# Fitting a nanobody to an allophanate hydrolase C-terminal domain-containing protein

The surface this nanobody covers combines a helix near the end of the target chain, the short tail beyond it, and a loop from near the chain's beginning. The target is an allophanate hydrolase C-terminal domain-containing protein, of which the sequence below may be one domain. None of these binders was made or assayed, so all structures and binding effects are predictions.

Target sequence: MKELFVNGTLMRGLELHSNLSDAEFIGEFKTAPCYRLYSIDDIHPGMYEIASDETNGVSVAGEIYRMSDECWAKVESGEPPYLYCGPVKLDDGRTVDGILFPREKAEGIHKDISDLGDWRIYEASKA

Starting nanobody: QVQLVESGGGLVQAGGSLRLSCTASGRDFSFHFFAWFRQAPGKEREFLATVMWIGDNRYYMDSVKGRFTISRDKGKNTVYLQMDSLKPEDTAVYYCTAEDEHSKYKRYWGQGTQVTVSS

Backbone model:
């Protein structure tokens, strides 16, 4: 069984959540305060870890799911371009697999939404 | 086919309180979130607060944090905005909005309710 931290369209009530239909919802979690969050063409978020000598990180809210290898493969095959699975530090000291986005594809290109720290809040904040 | 109806607005003295309600009606709605906005004359619409419909995650802008409380009653398909310690600068038309769980392109807005805070 694998656990995955998701911070975007896989969360409950969002477009890709059905890809987690066979996964167990564990709960809501936040990352350690070492990440930045972007809106990628207003389609999905992109999150990356800041460098060790940077201090402008935020905690990003998301959800953790536990799933079989089969469910994991389904989720992975449905991810938009450039999103990838990698280690994510949580604010409780654990490291879990999560959904990340390359810094060079986000910074200076897309809208920085780190001050909101939650894709769902960003969507709600648009008029 | 979803309609949002706000109620509870009115005239209140500074320092007073109001409770706004937003009730969703229609068929087969599943919501991602509800949110409150306001628009004062000559100003752009301002985001105030939101609550996720699944879970209980809530967020408040600094301008209202500590004075306004968003809450929900799923059994009535209703979201509330409790507004305490009202100030004249809170005078505005208050709007409720919700977004369809299955498509972020189906965003619903109410027609608004006027809140006027007098000295």
């Amino acid at each position: 069984m694998k656990e995955l931290f998701v911070n975007g369209t896989l969360m409950r009530g969002l477009e890709l959540h059905s890809n987690l239909s066979d996964a167990e919802f564990i709960g809501e979690f936040k990352t350690a305060p070492c990440y930045r969050l972007y809106s990628i063409d207003d389609i999905h978020p992109g999150m990356y870890e800041i460098a060790s000598d940077e201090t402008n990180g935020v905690s990003v809210a998301g959800e953790i799911y536990r799933m079989s290898d089969e469910c994991w493969a389904k989720v992975e095959s449905g991810e938009p371009p450039y999103l990838y699975c990698g280690p994510v530090k949580l604010d409780d000291g654990r490291t879990v697999d999560g959904i990340l986005f390359p810094r060079e594809k986000a910074e200076g290109i897309h809208k920085d939404i780190s001050d909101l720290g939650d894709w769902r809040i960003y969507e709600a904040s648009k008029a | 086919q979803v309609q949002l109806v706000e109620s509870g607005g009115g005239l209140v003295q500074a320092g007073g309180s109001l409770r706004l309600s937003c009730t969703a009606s229609g068929r087969d709605f599943s919501f991602h979130f509800f949110a409150w906005f306001r628009q004062a004359p000559g100003k752009e619409r301002e985001f105030l607060a939101t609550v996720m419909w699944i879970g209980d995650n809530r967020y408040y802008m600094d301008s209202v944090k500590g004075r306004f409380t968003i809450s929900r009653d799923k059994g009535k398909n209703t979201v509330y905005l409790q507004m305490d310690s009202l100030k004249p600068e809170d005078t505005a038309v208050y709007y409720c909005t919700a977004e369809d769980e299955h498509s972020k392109y189906k965003r619903y807005w109410g027609q608004g309710t006027q809140v006027t805070v007098s000295s």

Numbering runs sequentially along each chain and follows no antibody scheme. At the start, the binder's CDR1 and CDR2 loops bridge the target's helix and its loop around G13, CDR3 reaches that loop and the tail, and framework aromatics cover target residues A124 to A127. Each mutant is made from, and compared with, the best design so far, called the incumbent.

## 1. H32->T

Q: What happens when threonine replaces histidine at position 32 of the binder's CDR1?

A: The mutant is predicted to bind better and becomes the incumbent. Histidine lies against target G13, L14 and R120; threonine keeps the loop contacts and gives up R120. A compact side chain may sit more comfortably beside the loop than a ring does.

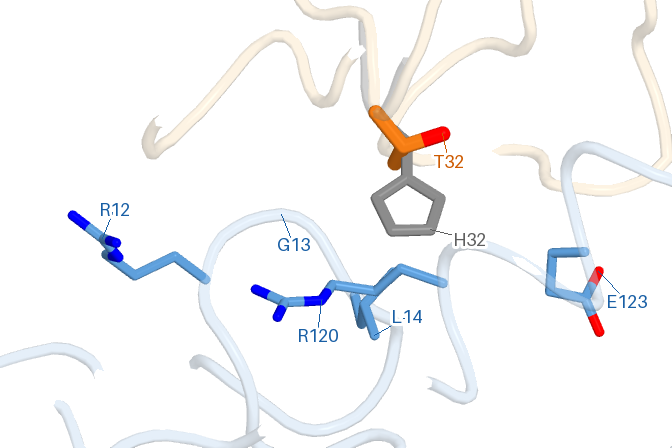
H32->T is shown with target R12, G13, L14, R120 and E123, with the old side chain gray, the new one orange and target residues blue. Each close-up shows one of several predicted models, with close polar atoms joined by dashes; the text goes by what most predictions agree on, which may be fewer bonds.

## 2. F33->H

Q: Next door in CDR1, how does histidine compare with phenylalanine?

A: This edit is expected to hurt, so F33 stays. Phenylalanine covers E123 and A124 on the target helix, whereas histidine reaches only A124. Binder R107 also gains a contact with that alanine, but the smaller, more polar ring probably makes a poorer cover for the helix.

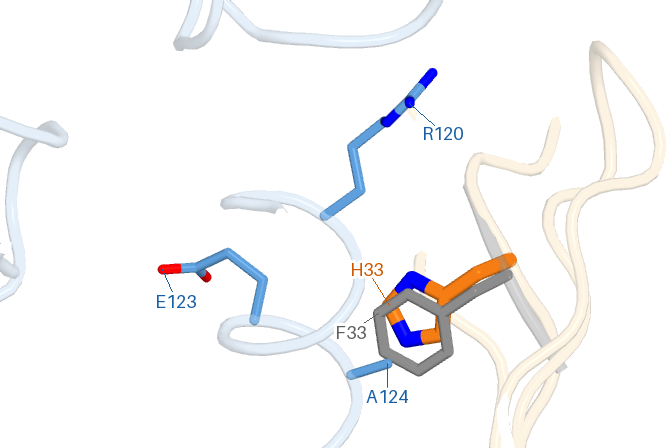
F33->H is shown beside target R120, E123 and A124.

## 3. K104->G

Q: What follows from reducing a lysine in the binder's CDR3 to glycine?

A: The edit is predicted to strengthen binding and is carried forward. Lysine rests on target E15 and hydrogen-bonds to the backbone of target D42, while glycine makes no lasting contact. Binder E101 also leaves target G13. In exchange, binder Y105 settles against target L14 and hydrogen-bonds to the backbone of G13 and L14. The benefit seems indirect: a flexible glycine may let CDR3 place its neighbouring tyrosine better.

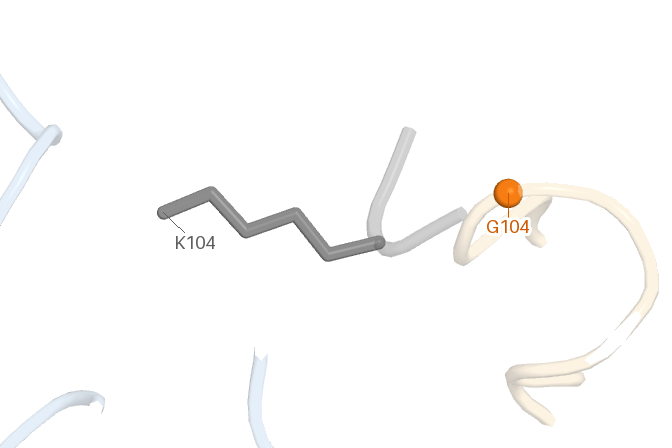
K104->G is shown with the old binder laid onto the new pose and no target residue near enough to draw.

## 4. M52->T

Q: How does the binder fare with threonine in place of its CDR2 methionine?

A: It is predicted to bind far worse, and the incumbent stands. Both residues lie against target R120, so the contacts alone do not explain the drop. Arginine has a hydrocarbon stem beneath its charged tip, and a short, polar threonine may cover that stem poorly.

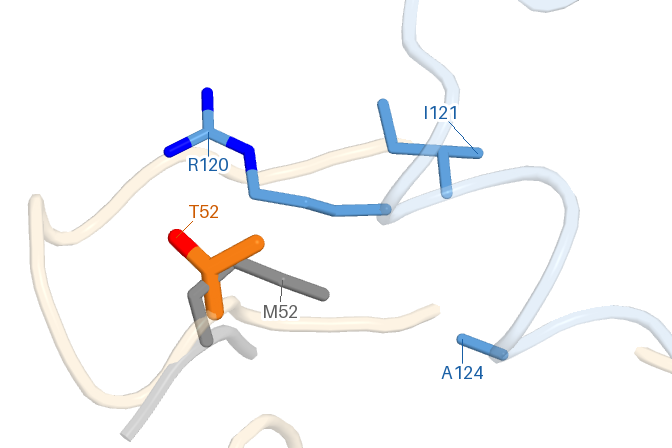
M52->T appears with target R120, I121 and A124.

## 5. M52->I

Q: What if the same methionine becomes isoleucine?

A: Isoleucine is expected to help, and it joins T32 and G104 in the incumbent. The contact with target R120 persists, and binder E101 returns to target G13. Isoleucine branches at the same carbon as threonine but is larger and wholly nonpolar, which suggests that this site rewards hydrophobic bulk. Being less flexible than methionine may also count.

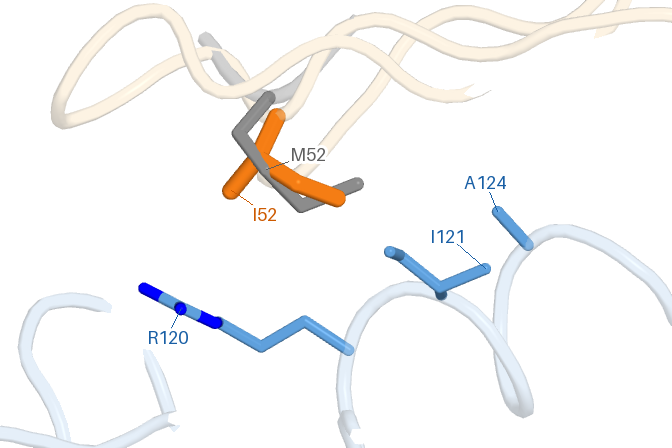
M52->I appears with target R120, I121 and A124.

## 6. A35->L

Q: At the end of the binder's CDR1, what does enlarging alanine to leucine do?

A: It is predicted to weaken binding greatly and is dropped. Alanine only grazes target A124. The leucine mutant cannot be placed on the target with confidence, so its contacts are unknown; one possibility is that the extra bulk crowds the place where the helix sits.

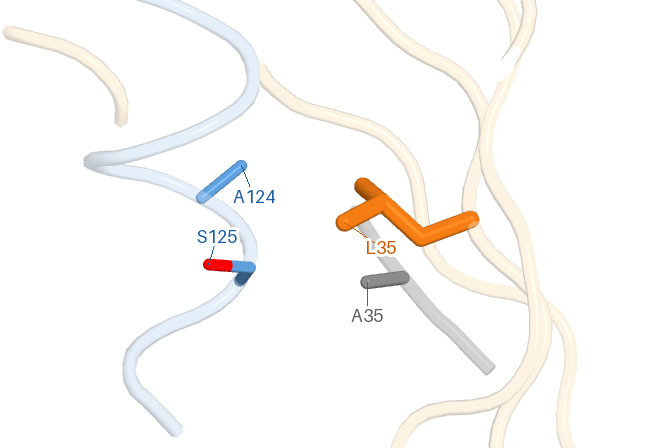
A35->L is drawn with target A124 and S125.

## 7. Y105->S

Q: In CDR3, what comes of trading tyrosine for serine, which also has a hydroxyl?

A: The mutant is predicted to bind much worse, so Y105 remains. Tyrosine lies along target G13, L14 and E15 and hydrogen-bonds to their backbone, while serine hardly reaches them. Binder E101 gains a hydrogen bond to the G13 backbone, and binder N57 switches its hydrogen bond from target E28 to D118. Apparently neither makes up for the ring's broad contact with the loop.

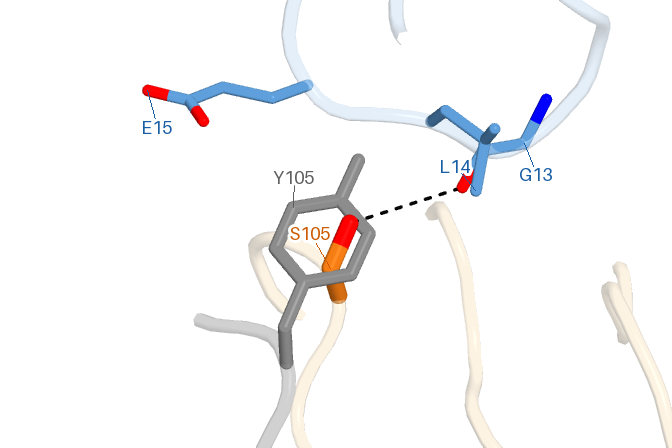
Y105->S is shown beside target G13, L14 and E15.

## 8. Y59->R

Q: How does arginine serve in place of tyrosine at binder position 59, in CDR2?

A: The edit is expected to hurt badly and is not kept. Either side chain meets target L116 and I121, but these nonpolar residues probably suit an aromatic ring better than a charge. Farther off, binder E101 and Y105 stop packing against target G13, and binder N57 again swaps target E28 for D118.

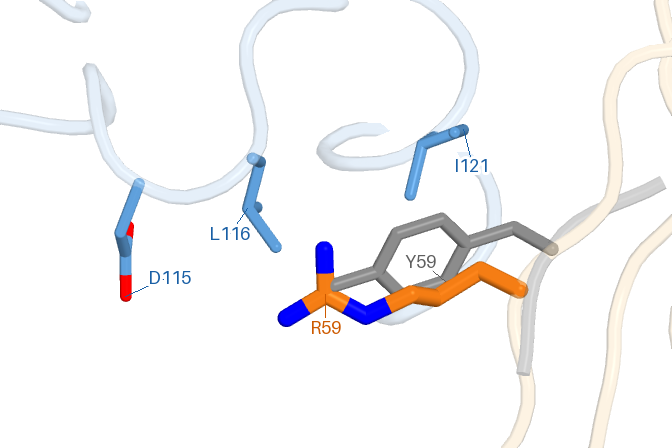
Y59->R is drawn with target D115, L116 and I121.

## 9. I52->G

Q: Back at CDR2 position 52, what happens with no side chain at all?

A: Glycine is predicted to weaken binding sharply, and isoleucine stays. The incumbent's I52 presses against target R120, whereas the mutant yields no reliable bound arrangement. Taken with threonine, methionine and isoleucine, the result suggests that this space needs a substantial nonpolar side chain.

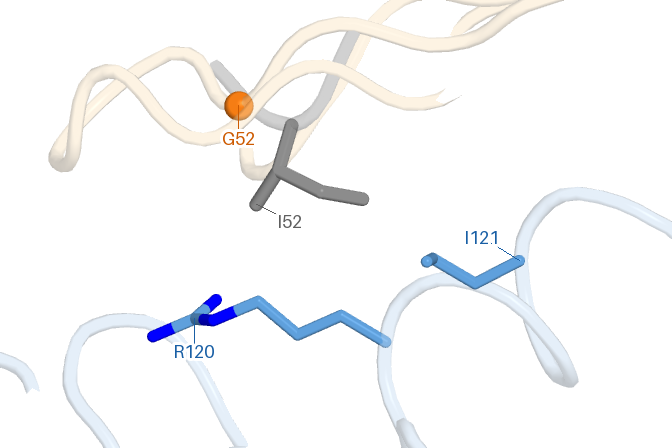
I52->G appears with target R120 and I121.

## 10. T32->Q

Q: What is the effect of lengthening the binder's CDR1 threonine to glutamine?

A: This mutant is predicted to bind worse, leaving T32 in place. In the incumbent, threonine now only brushes target G13 and L14. Glutamine makes firmer contact with L14, but binder E101 loses G13. Both histidine and glutamine trail threonine, so compactness may matter more here than direct contact.

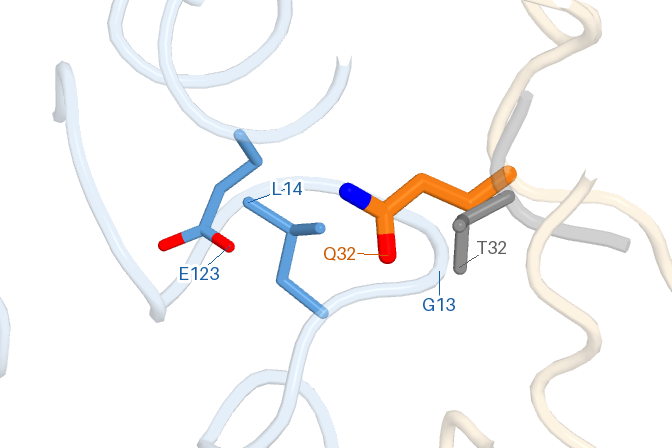
T32->Q is shown with target G13, L14 and E123.

## 11. Y105->V

Q: How does nonpolar valine do at the CDR3 position held by Y105?

A: Valine is expected to hurt a great deal, and the incumbent is unchanged. Tyrosine's packing and backbone hydrogen bonds along target G13 to E15 vanish, and valine finds no stable partner. Binder T32 and R107 gain hydrogen bonds to the backbone of target G13 and E123 respectively, and binder N57 moves from target E28 to D118. Neither a small polar residue nor a small hydrophobic one seems able to match tyrosine's reach.

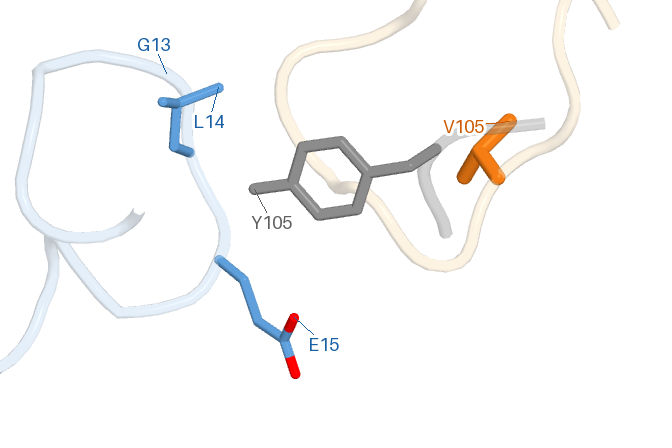
Y105->V is shown beside target G13, L14 and E15.

## 12. G55->R

Q: What happens when a glycine in the binder's CDR2 becomes arginine?

A: The mutant is predicted to bind far worse and is set aside. Glycine just skims target R12 and E28. Arginine lies against target R12, F25 and E28, forms salt bridges with E28 and E63, and hydrogen-bonds to Y65. However, it also brings positive charge close to target R12 and R120, and binder E101 loses target G13. Repulsion, or the loss of glycine's backbone freedom, may outweigh the added contacts.

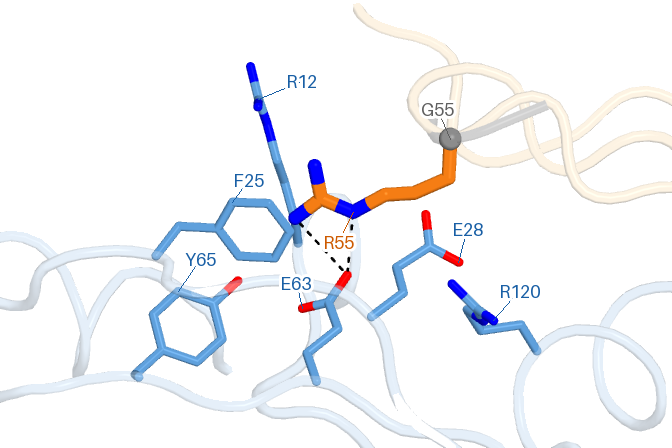
G55->R is drawn among target R12, F25, E28, E63, Y65 and R120.

## 13. R107->K

Q: In CDR3, what does exchanging arginine for lysine do?

A: Predicted binding is about the same, and the incumbent keeps R107. Arginine hydrogen-bonds to the backbone of target A124 and K126, and lysine to that of E123 and K126. Either long, positive side chain seems suited to the carbonyl oxygens exposed where the helix ends.

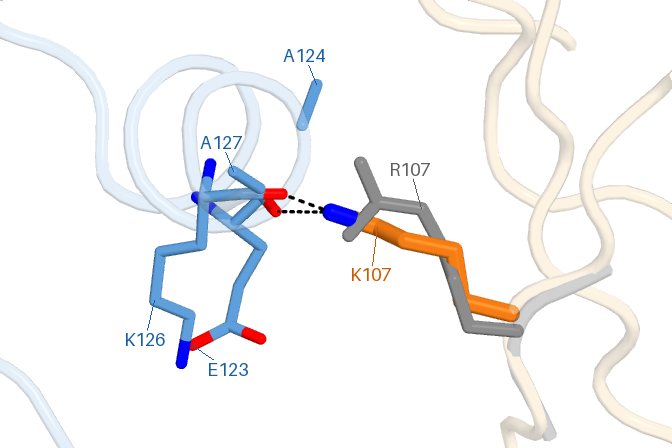
R107->K appears with target E123, A124, K126 and A127.

## 14. N57->W

Q: How does the binder respond to tryptophan in place of its CDR2 asparagine?

A: The edit is predicted to weaken binding and is discarded. Asparagine's hydrogen bond to target E28 gives way to ring contacts with target R120 and I121. Meanwhile binder F33, T50 and I52 lose their respective contacts with target E123, I121 and R120. Although binder T32 gains target G13 and binder R107 bonds to the target's E123 backbone, the large ring appears to displace useful packing along the helix.

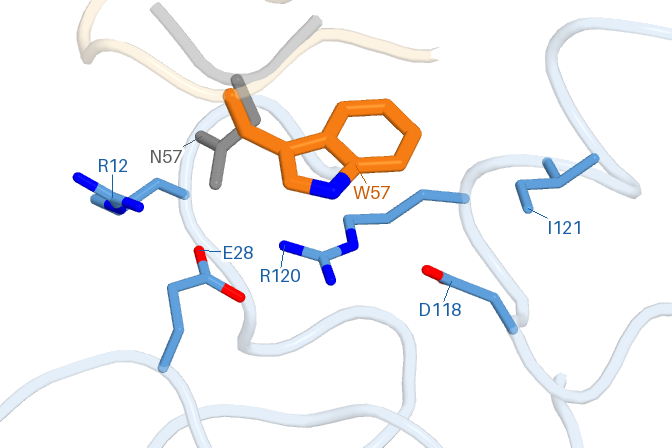
N57->W is shown with target R12, E28, D118, R120 and I121, with the old binder laid onto the new pose.

## 15. I54->D

Q: What does a negatively charged aspartate do at CDR2 position 54?

A: It is expected to hurt severely, so I54 stays. Both residues rest against target R12, but aspartate forms no salt bridge with it, and the only gain is a hydrogen bond from binder N57 to target D118. Partly burying a carboxylate without pairing it is probably costly, even beside an arginine.

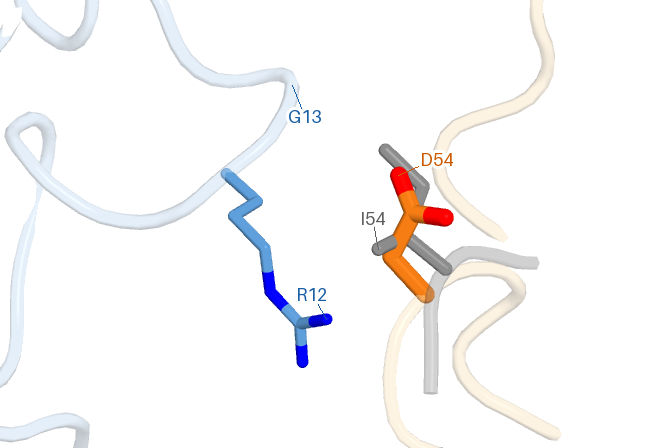
I54->D is drawn with target R12 and G13.

## 16. I54->R

Q: What does a positively charged arginine do at the same binder position?

A: This mutant is predicted to bind worse, and isoleucine is retained. The new side chain leaves target R12 for F25 and E28, with a salt bridge to E63 and a hydrogen bond to Y65. The binder shifts: its E99 pairs with target R12, its Y105 leans on R12, and its N57 trades target E28 for D118. Target G13 loses the packing of binder E101 and the hydrogen bond from Y105. Since either charge does worse, nonpolar contact with R12 looks preferable.

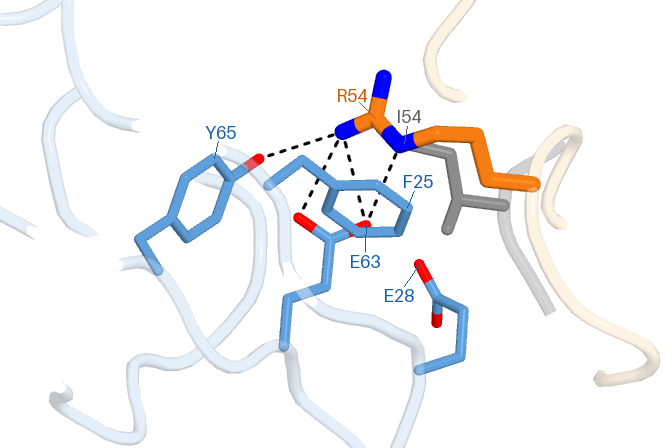
I54->R is shown with target F25, E28, E63 and Y65, with the old binder laid onto the new pose.

## 17. R107->W

Q: How does tryptophan compare with arginine at CDR3 position 107?

A: It is predicted to weaken binding greatly, and the incumbent holds. Arginine bonds to the backbone of target A124 and K126, but the mutant has no dependable pose to compare. Given that lysine is tolerated, a rigid, uncharged ring plausibly lacks the charge and flexibility that suit the end of the helix.

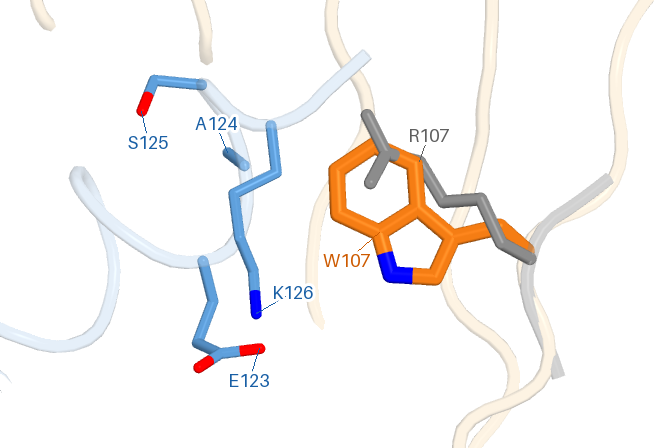
R107->W is shown with target E123, A124, S125 and K126, with the mutant laid onto the earlier design's pose.

## What this target wants from a binder

The best design carries H32->T, K104->G and M52->I. It is predicted to bind far better than the starting nanobody, and its interface is modelled with confidence.

Final nanobody: QVQLVESGGGLVQAGGSLRLSCTASGRDFSFTFFAWFRQAPGKEREFLATVIWIGDNRYYMDSVKGRFTISRDKGKNTVYLQMDSLKPEDTAVYYCTAEDEHSGYKRYWGQGTQVTVSS

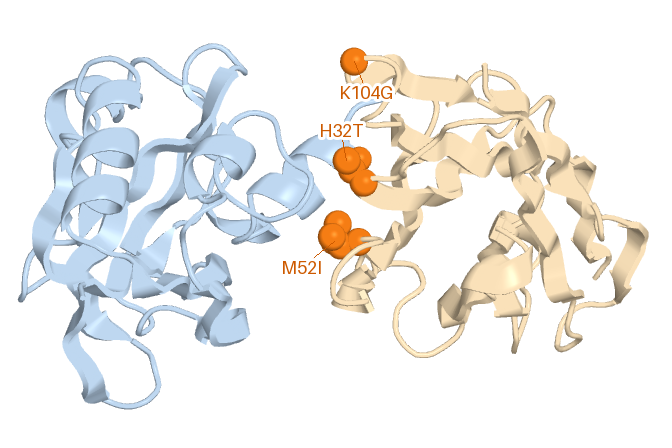
The final complex is shown with the target pale blue, the binder pale orange and the side chains that differ from the start as orange spheres.

Along the target helix, the predictions favor nonpolar and aromatic cover: binder F33 on target E123 and A124, I52 on R120, and Y59 on L116 and I121. At the helix end they favor arginine or lysine at binder position 107, bonding to the target backbone. Binder F37, F47, T50 and W109 also cover the helix and tail, though no edit tests them.

At the target loop, the predictions favor binder Y105 lying along G13 to E15, with glycine beside it at 104 and a compact threonine at 32. Nearby, they favor binder I54 against target R12 and binder N57 hydrogen-bonded to target E28.

They disfavor larger residues at binder positions 32, 35 and 57, small ones at 52 and 105, histidine at 33, either charge at 54, arginine at 55 or 59, and tryptophan at 107. On this surface, new contacts, even salt bridges, are not enough by themselves to improve predicted binding.